The starting design is a 90-residue minibinder that rests mainly its second helix, with help from its third, against thioredoxin Trx1 from Chaetothyriales.

Starting design: SELKKKVREKIKEAKELLKKVENGEENPYVLLYKVDKIIHDLEKDEEAKKSENLKEAVENIDEMLRLDPEDKKFLEKAIKILEKLEKIVN

Target: MGVHNLAEYVKYHQQKLRDEQARSSPTSTPSTPKSTPTKRKNNVNKLHSMTSYKTSVVEGSGDKIVVIDFFATWCGPCKVIAPAIVKMSDEEPYSEKVSFYKIDVDEAPDVAQELGIRAMPTFAIFKNGQKIDEVVGANERALRSKIDAAL

Predicted structure:
Amino acid sequence: MGVHNLAEYVKYHQQKLRDEQARSSPTSTPSTPKSTPTKRKNNVNKLHSMTSYKTSVVEGSGDKIVVIDFFATWCGPCKVIAPAIVKMSDEEPYSEKVSFYKIDVDEAPDVAQELGIRAMPTFAIFKNGQKIDEVVGANERALRSKIDAAL
Amino acid sequence: SELKKKVREKIKEAKELLKKVENGEENPYVLLYKVDKIIHDLEKDEEAKKSENLKEAVENIDEMLRLDPEDKKFLEKAIKILEKLEKIVN
């Protein structure tokens, strides 16, 4: 496979996943300009600071599972998996049971250091304000498995 | 030159990490990240970004991104990339 850019790489892997799942895609058509509020959402919210991390993840998660995508803007694997994370954030049961965040480690290095993040991407998984698990690397299947186990 | 000294140290660290991954002592995605970061740092340098060795390193990391980390070719790609990067800074 002579793919030399992220867009083609992502398209290739999305096509492969689609073929394996076979049937029903609950794909919505793009909304018409006419007014339908139904549209795909990006439910991955960016946190910018230690304060917002503590407020949203440690203290304010309620009974939801929290997933934090630790990324860097230059990180190739981070860019490859990002569309899959956005899609996952809008899928049930994750859309209702999981709060997805992302943290740029160059922007908030203190949070990354506190959590011992040593590679990108890293997905940290929290329950009841406590980190319970993590996935190191752009491995969507492992991430889904660990989220499912925490639900 | 300061960049080259820094990158040489990072290459040495990546080679040590590669041995740990080979022995099952470290997560191969950590190696992928370290190699990707070295390439990123070199792409900022005006002379290094013109290098055929850097272009080849980029092609090999694009292939490495697509490999299952347990595939033997994953480590083979990492070795090849590090050899190309060394030629840029040595």

On binder helix 2, Tyr33 lies against the target's loop residues Trp74, Arg118, Ala119 and Met120, while Lys37 and His40 also meet target Trp74. Binder Tyr29, Val30 and Leu32 contact target Gly137, Ala119 and Pro77, respectively, and Asp36 hydrogen-bonds to the backbone of target Gly76. From helix 3, Leu65 reaches target Pro77 and Arg66 target Tyr9. Glu26, in a binder loop, forms a salt bridge with target Arg118.

All structures here are predictions, and every statement about binding rests on computed interface scores rather than on experiment. Each step is compared with its parent, the best design up to that point.

Step 1 puts glycine in place of Val30, and the variant is far inferior by the score. Valine rests on target Ala119, whereas the glycine variant cannot be placed reliably on the target. Glycine probably removes a useful nonpolar surface and may also loosen helix 2. The parent is kept.

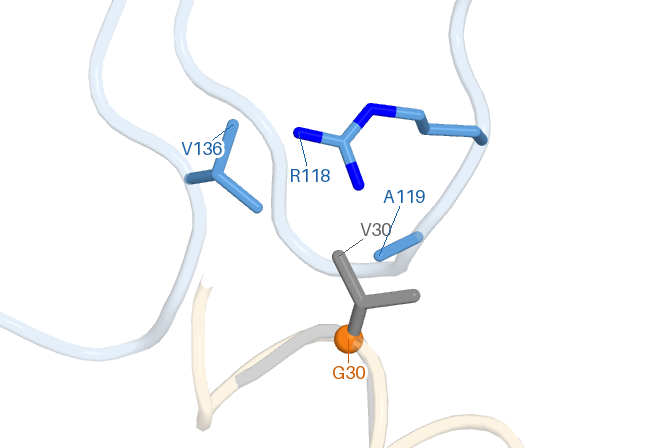
Glycine (orange) in place of Val30 (gray), overlaid on the parent's pose, with target Arg118, Ala119 and Val136 in blue. Dashes in these pictures mark polar contacts in a single prediction; the discussion ignores those that don't recur across predictions.

Step 2, with isoleucine in place of Leu65 and phenylalanine in place of Arg66, is superior by the score. Ile65 keeps the contact with target Pro77 and adds target Gly76 and Val80, while Phe66 stays on target Tyr9 and also reaches Val80. Broader nonpolar packing on this helical part of the target is a plausible cause, though neither substitution can be credited alone. Both are carried forward.

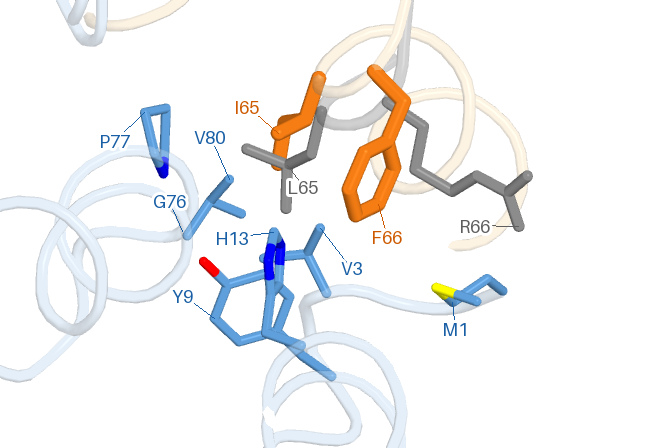
Isoleucine and phenylalanine in place of Leu65 and Arg66, with target residues including Tyr9, Gly76, Pro77 and Val80.

Lysine in place of Val30 and tyrosine in place of His40 give, in step 3, what is expected to be a much weaker binder. In the parent, Val30 only grazes target Arg118, Ala119 and Val136, and His40 leans on target Trp74. No dependable binding mode emerges for the variant. Repulsion between lysine and the target arginine, or crowding by tyrosine, could be responsible, and neither is retained.

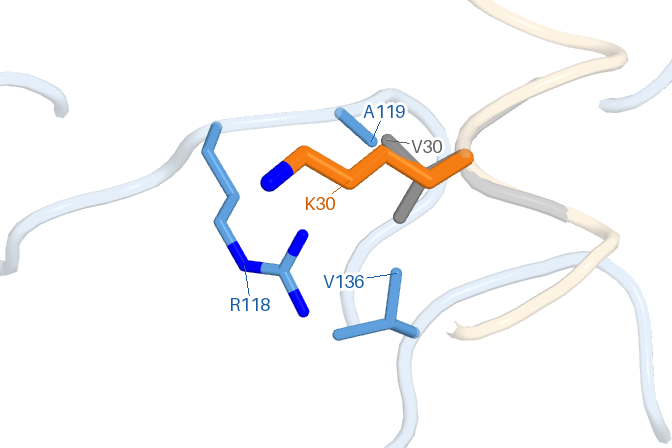
Lysine in place of Val30, overlaid on the parent's pose beside target Arg118, Ala119 and Val136.

Step 4 introduces phenylalanine in place of Ile61 on helix 3, and the result is expected to be a much stronger binder. Isoleucine only brushes target His4, but phenylalanine settles against target Pro77. The pose shifts, and binder Asp36 gains packing against target Trp74. Aromatic rings pair well with proline rings, so the gain may reflect both that contact and the adjusted seating of helix 2. This variant becomes the parent.

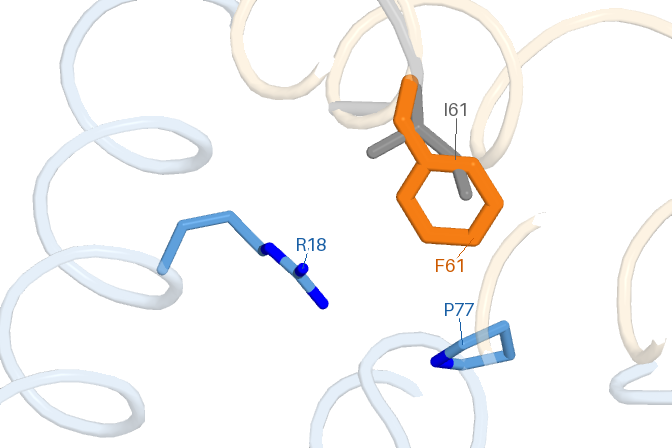
Phenylalanine in place of Ile61, with the previous binder overlaid on the new pose and target Arg18 and Pro77 shown.

In step 5, tyrosine in place of Val30 and glutamine in place of Ile39 prove far inferior by the score. Tyr30 turns valine's glancing contacts with target Arg118, Ala119 and Val136 into full ones and hydrogen-bonds to the arginine. Gln39 skims target Gly2, where isoleucine has no steady partner. However, the binder shifts: although Phe66 gains target Tyr9, packing is lost between Asp36 and target Trp74 and between Phe61 and target Pro77. These losses apparently outweigh the local gains, and the parent stands.

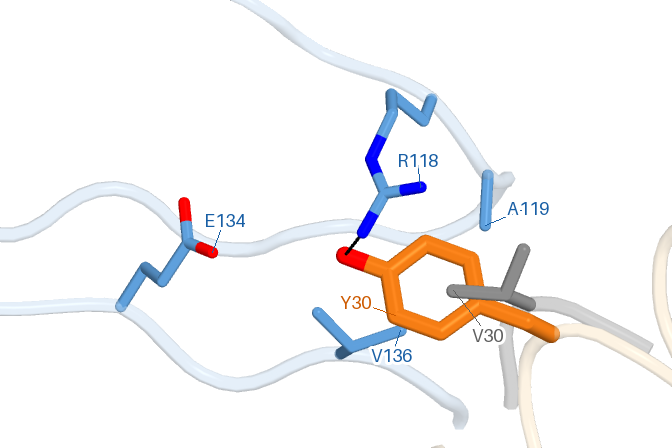
Tyrosine in place of Val30, with target Arg118, Ala119, Glu134 and Val136.

Step 6 combines tyrosine in place of Phe61 with serine in place of Glu63, and a much weaker binder is expected. In a shifted pose, Tyr61 only grazes target Gly76 and Pro77, and Ser63 lacks glutamate's slight contact with target Gln14. The added hydroxyl may keep the ring from seating on the proline, but its effect cannot be separated from that of serine. Both are dropped.

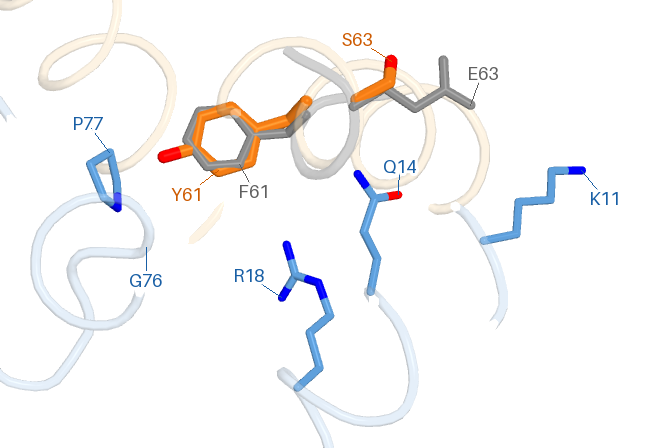
Tyrosine and serine in place of Phe61 and Glu63, with target Lys11, Gln14, Arg18, Gly76 and Pro77.

With methionine in place of Tyr29 and tryptophan in place of Val30, step 7 is far inferior by the score and is set aside. The parent's Tyr29 covers target Val136, Gly137 and Asn139, with Val30 lightly touching the target beside it. The variant's position is uncertain, so the loss of a flat ring at position 29 and excess bulk at 30 remain only possible explanations.

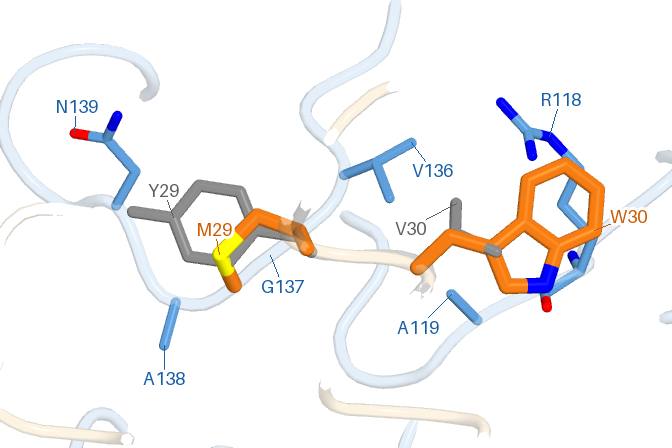
Methionine and tryptophan in place of Tyr29 and Val30, overlaid on the parent's pose near target Arg118, Ala119 and Val136 through Asn139.

Step 8 has glutamine in place of Asp36 and lysine in place of Phe66, and is expected to bind much more weakly. Gln36 still lies against target Trp74, but its hydrogen bond goes to the backbone of that residue instead of target Gly76. Lys66 holds none of phenylalanine's contacts with target Val10, Gln14 and Val80, and the binder adopts a different pose. Either the displaced hydrogen bond or a charge facing two valines could be at fault. The parent is unchanged.

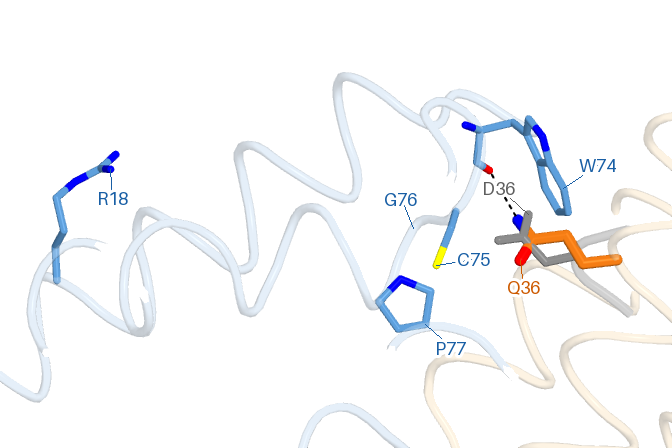
Glutamine in place of Asp36, with target Arg18, Trp74, Cys75, Gly76 and Pro77.

Isoleucine in place of Asn27, in the loop before helix 2, leaves step 9 far inferior by the score. Asparagine makes only marginal contact with target Arg118 and Val136, yet the variant has no convincing docked position. The contacts do not explain so large an effect, though asparagine may support a loop shape that branched isoleucine resists. Asn27 stays.

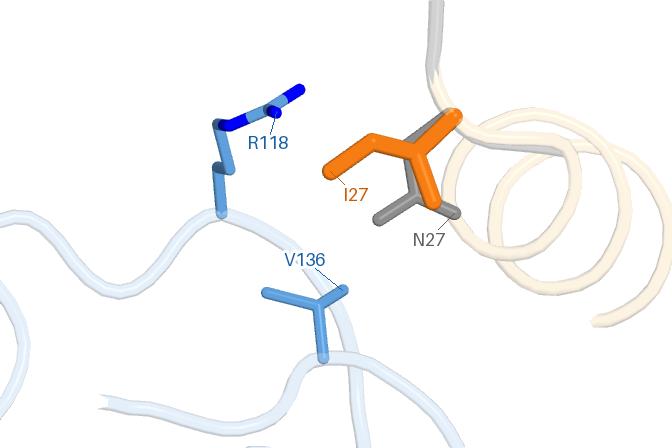
Isoleucine in place of Asn27, overlaid on the parent's pose beside target Arg118 and Val136.

Step 10 pairs isoleucine in place of Leu32 with tryptophan in place of Ile39, and the expectation is a much weaker binder. Position 32 loses its hold on target Pro77, while position 39, previously without a steady partner, merely brushes target Val3. As the pose shifts, Phe61 leaves target Pro77, Ile65 leaves target Gly76, and Phe66 trades target Val10 for Tyr9. Altered branching or added bulk on helix 2 thus seems to unseat helix 3 as well. Neither substitution is kept.

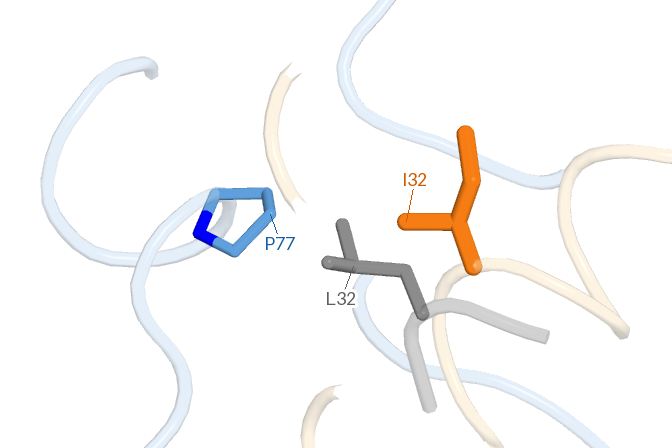
Isoleucine in place of Leu32, with target Pro77.

In step 11, lysine in place of Tyr33 is far inferior by the score. Tyrosine spans target Trp74, Arg118, Ala119 and Met120, and with lysine the complex cannot be modelled with confidence. A flexible, positive side chain is probably a poor replacement for a ring on this largely nonpolar patch bordered by arginine. Tyr33 is retained.

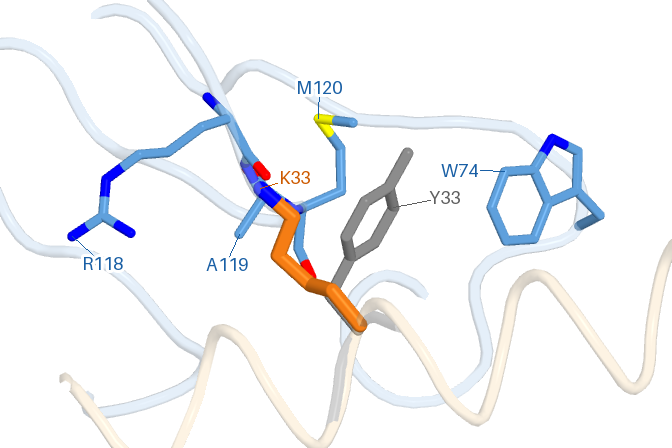
Lysine in place of Tyr33, overlaid on the parent's pose with target Trp74, Arg118, Ala119 and Met120.

Step 12, carrying arginine in place of Asp36 and tyrosine in place of His40, is expected to be a much weaker binder and is discarded. Both parent residues rest on target Trp74, and Asp36 also bonds to the backbone of target Gly76. The variant finds no reliable pose. Arginine's side chain cannot accept a hydrogen bond as aspartate's can, but Tyr40, shared with step 3, may also contribute.

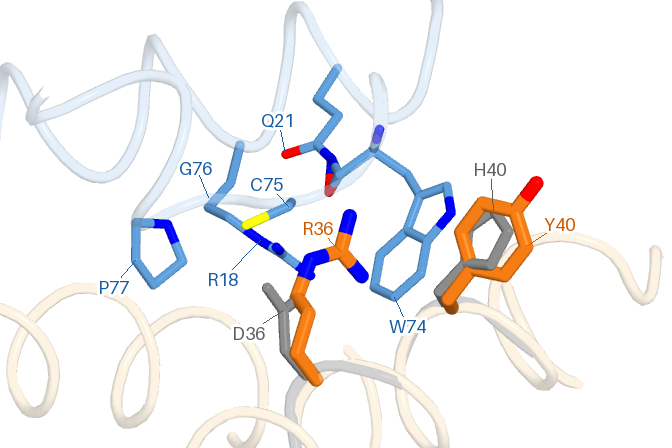
Arginine and tyrosine in place of Asp36 and His40, overlaid on the parent's pose with target Arg18, Gln21 and Trp74 through Pro77.

Valine in place of Glu26 and leucine in place of Phe66 make step 13 inferior by the score. The salt bridge to target Arg118 disappears, and in the shifted pose Leu66 only skims target Tyr9, where phenylalanine covers target Val10, Gln14 and Val80. The lost charge pair and the smaller nonpolar surface could each matter. The parent remains.

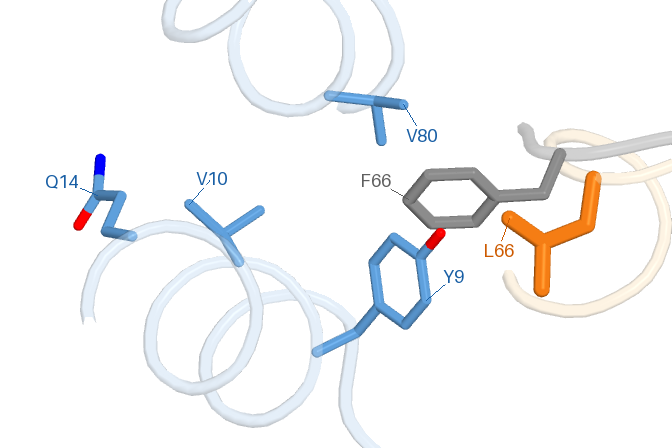
Leucine in place of Phe66, with target Tyr9, Val10, Gln14 and Val80.

Step 14 sets phenylalanine in place of Lys37, and by the score it is far inferior. Both side chains lie against target Trp74, so the contacts offer no clear explanation, although the pose shifts. A rigid ring may fit beside the tryptophan less readily than lysine's flexible chain. The substitution is not adopted.

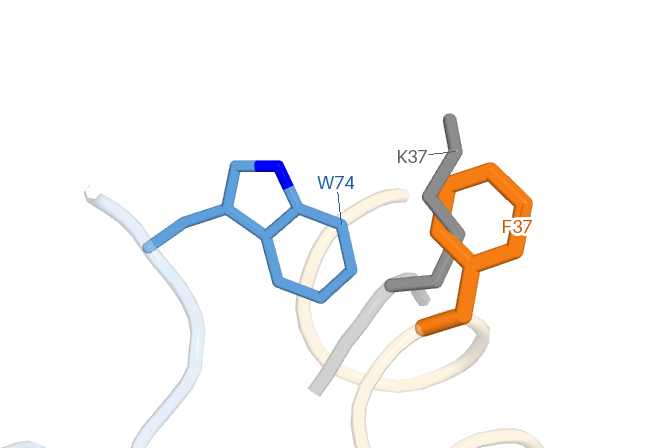
Phenylalanine in place of Lys37, with target Trp74.

Asparagine in place of Lys37, in step 15, is expected to give a much weaker binder. Again the contact with target Trp74 persists and the pose moves. Together with step 14, this suggests that lysine offers something particular, perhaps a long aliphatic chain and a positive charge against the indole ring. Lys37 is kept.

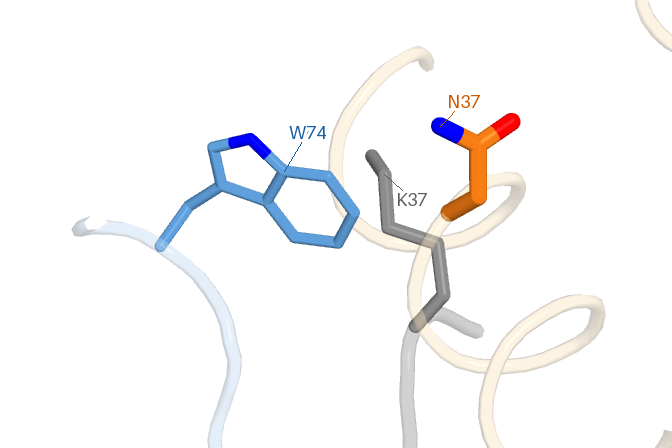
Asparagine in place of Lys37, with target Trp74.

Step 16 puts phenylalanine in place of Tyr33 and is about level with the parent by the score. The ring still meets target Trp74, Ala119 and Met120 but no longer target Arg118, and binder Tyr29 loses target Val136 as the pose shifts. Set against step 11, this suggests that the ring matters much more than its hydroxyl. The parent keeps its tyrosine.

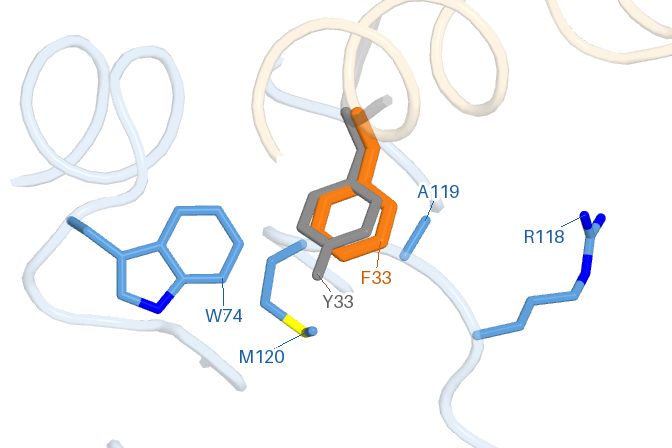
Phenylalanine in place of Tyr33, with target Trp74, Arg118, Ala119 and Met120.

The best design overall is that of step 4, which carries Phe61, Ile65 and Phe66. It is far superior to the starting design by the score, and its interface is predicted with confidence.

Best design: SELKKKVREKIKEAKELLKKVENGEENPYVLLYKVDKIIHDLEKDEEAKKSENLKEAVENFDEMIFLDPEDKKFLEKAIKILEKLEKIVN

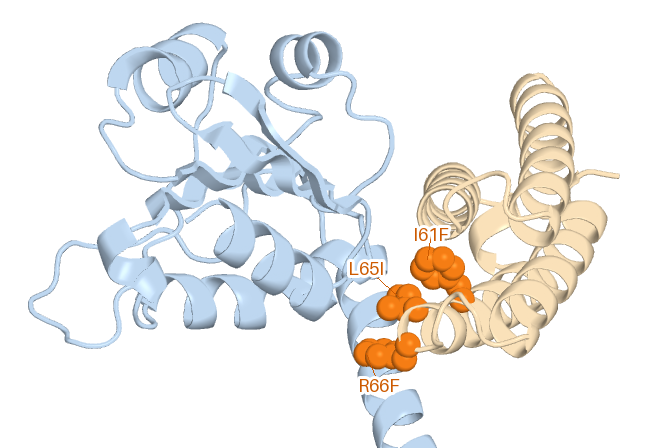
The whole complex, with the target in pale blue, the binder in pale orange and the side chains of Phe61, Ile65 and Phe66 as orange spheres.

Against this target, the predictions favor a binder that surrounds target Trp74 and Pro77. On helix 2, that means tyrosine or phenylalanine at position 33 and lysine at 37. Leu32 on target Pro77, Asp36 at the backbone of target Gly76, His40 on target Trp74 and Tyr29 near target Gly137 also appear worth keeping, although each is changed only alongside another residue. On helix 3, the predictions favor phenylalanine at 61 against target Pro77, with the nonpolar pair Ile65 and Phe66 extending coverage to target Gly76, Val10, Gln14 and Val80. Acidic residues complete the modelled interface, with binder Glu26 pairing with target Arg118 and binder Asp62, which is never varied, with target Arg18.

The predictions disfavor glycine at binder position 30, isoleucine at 27, lysine at 33, and phenylalanine or asparagine at 37. Paired substitutions that enlarge residue 30 or replace Phe61 or Phe66 also fare poorly. Lightly touching residues such as Asn27 and Val30 are therefore best left alone, and new contacts at the rim appear not to be worth any loss of packing around target Trp74 and Pro77.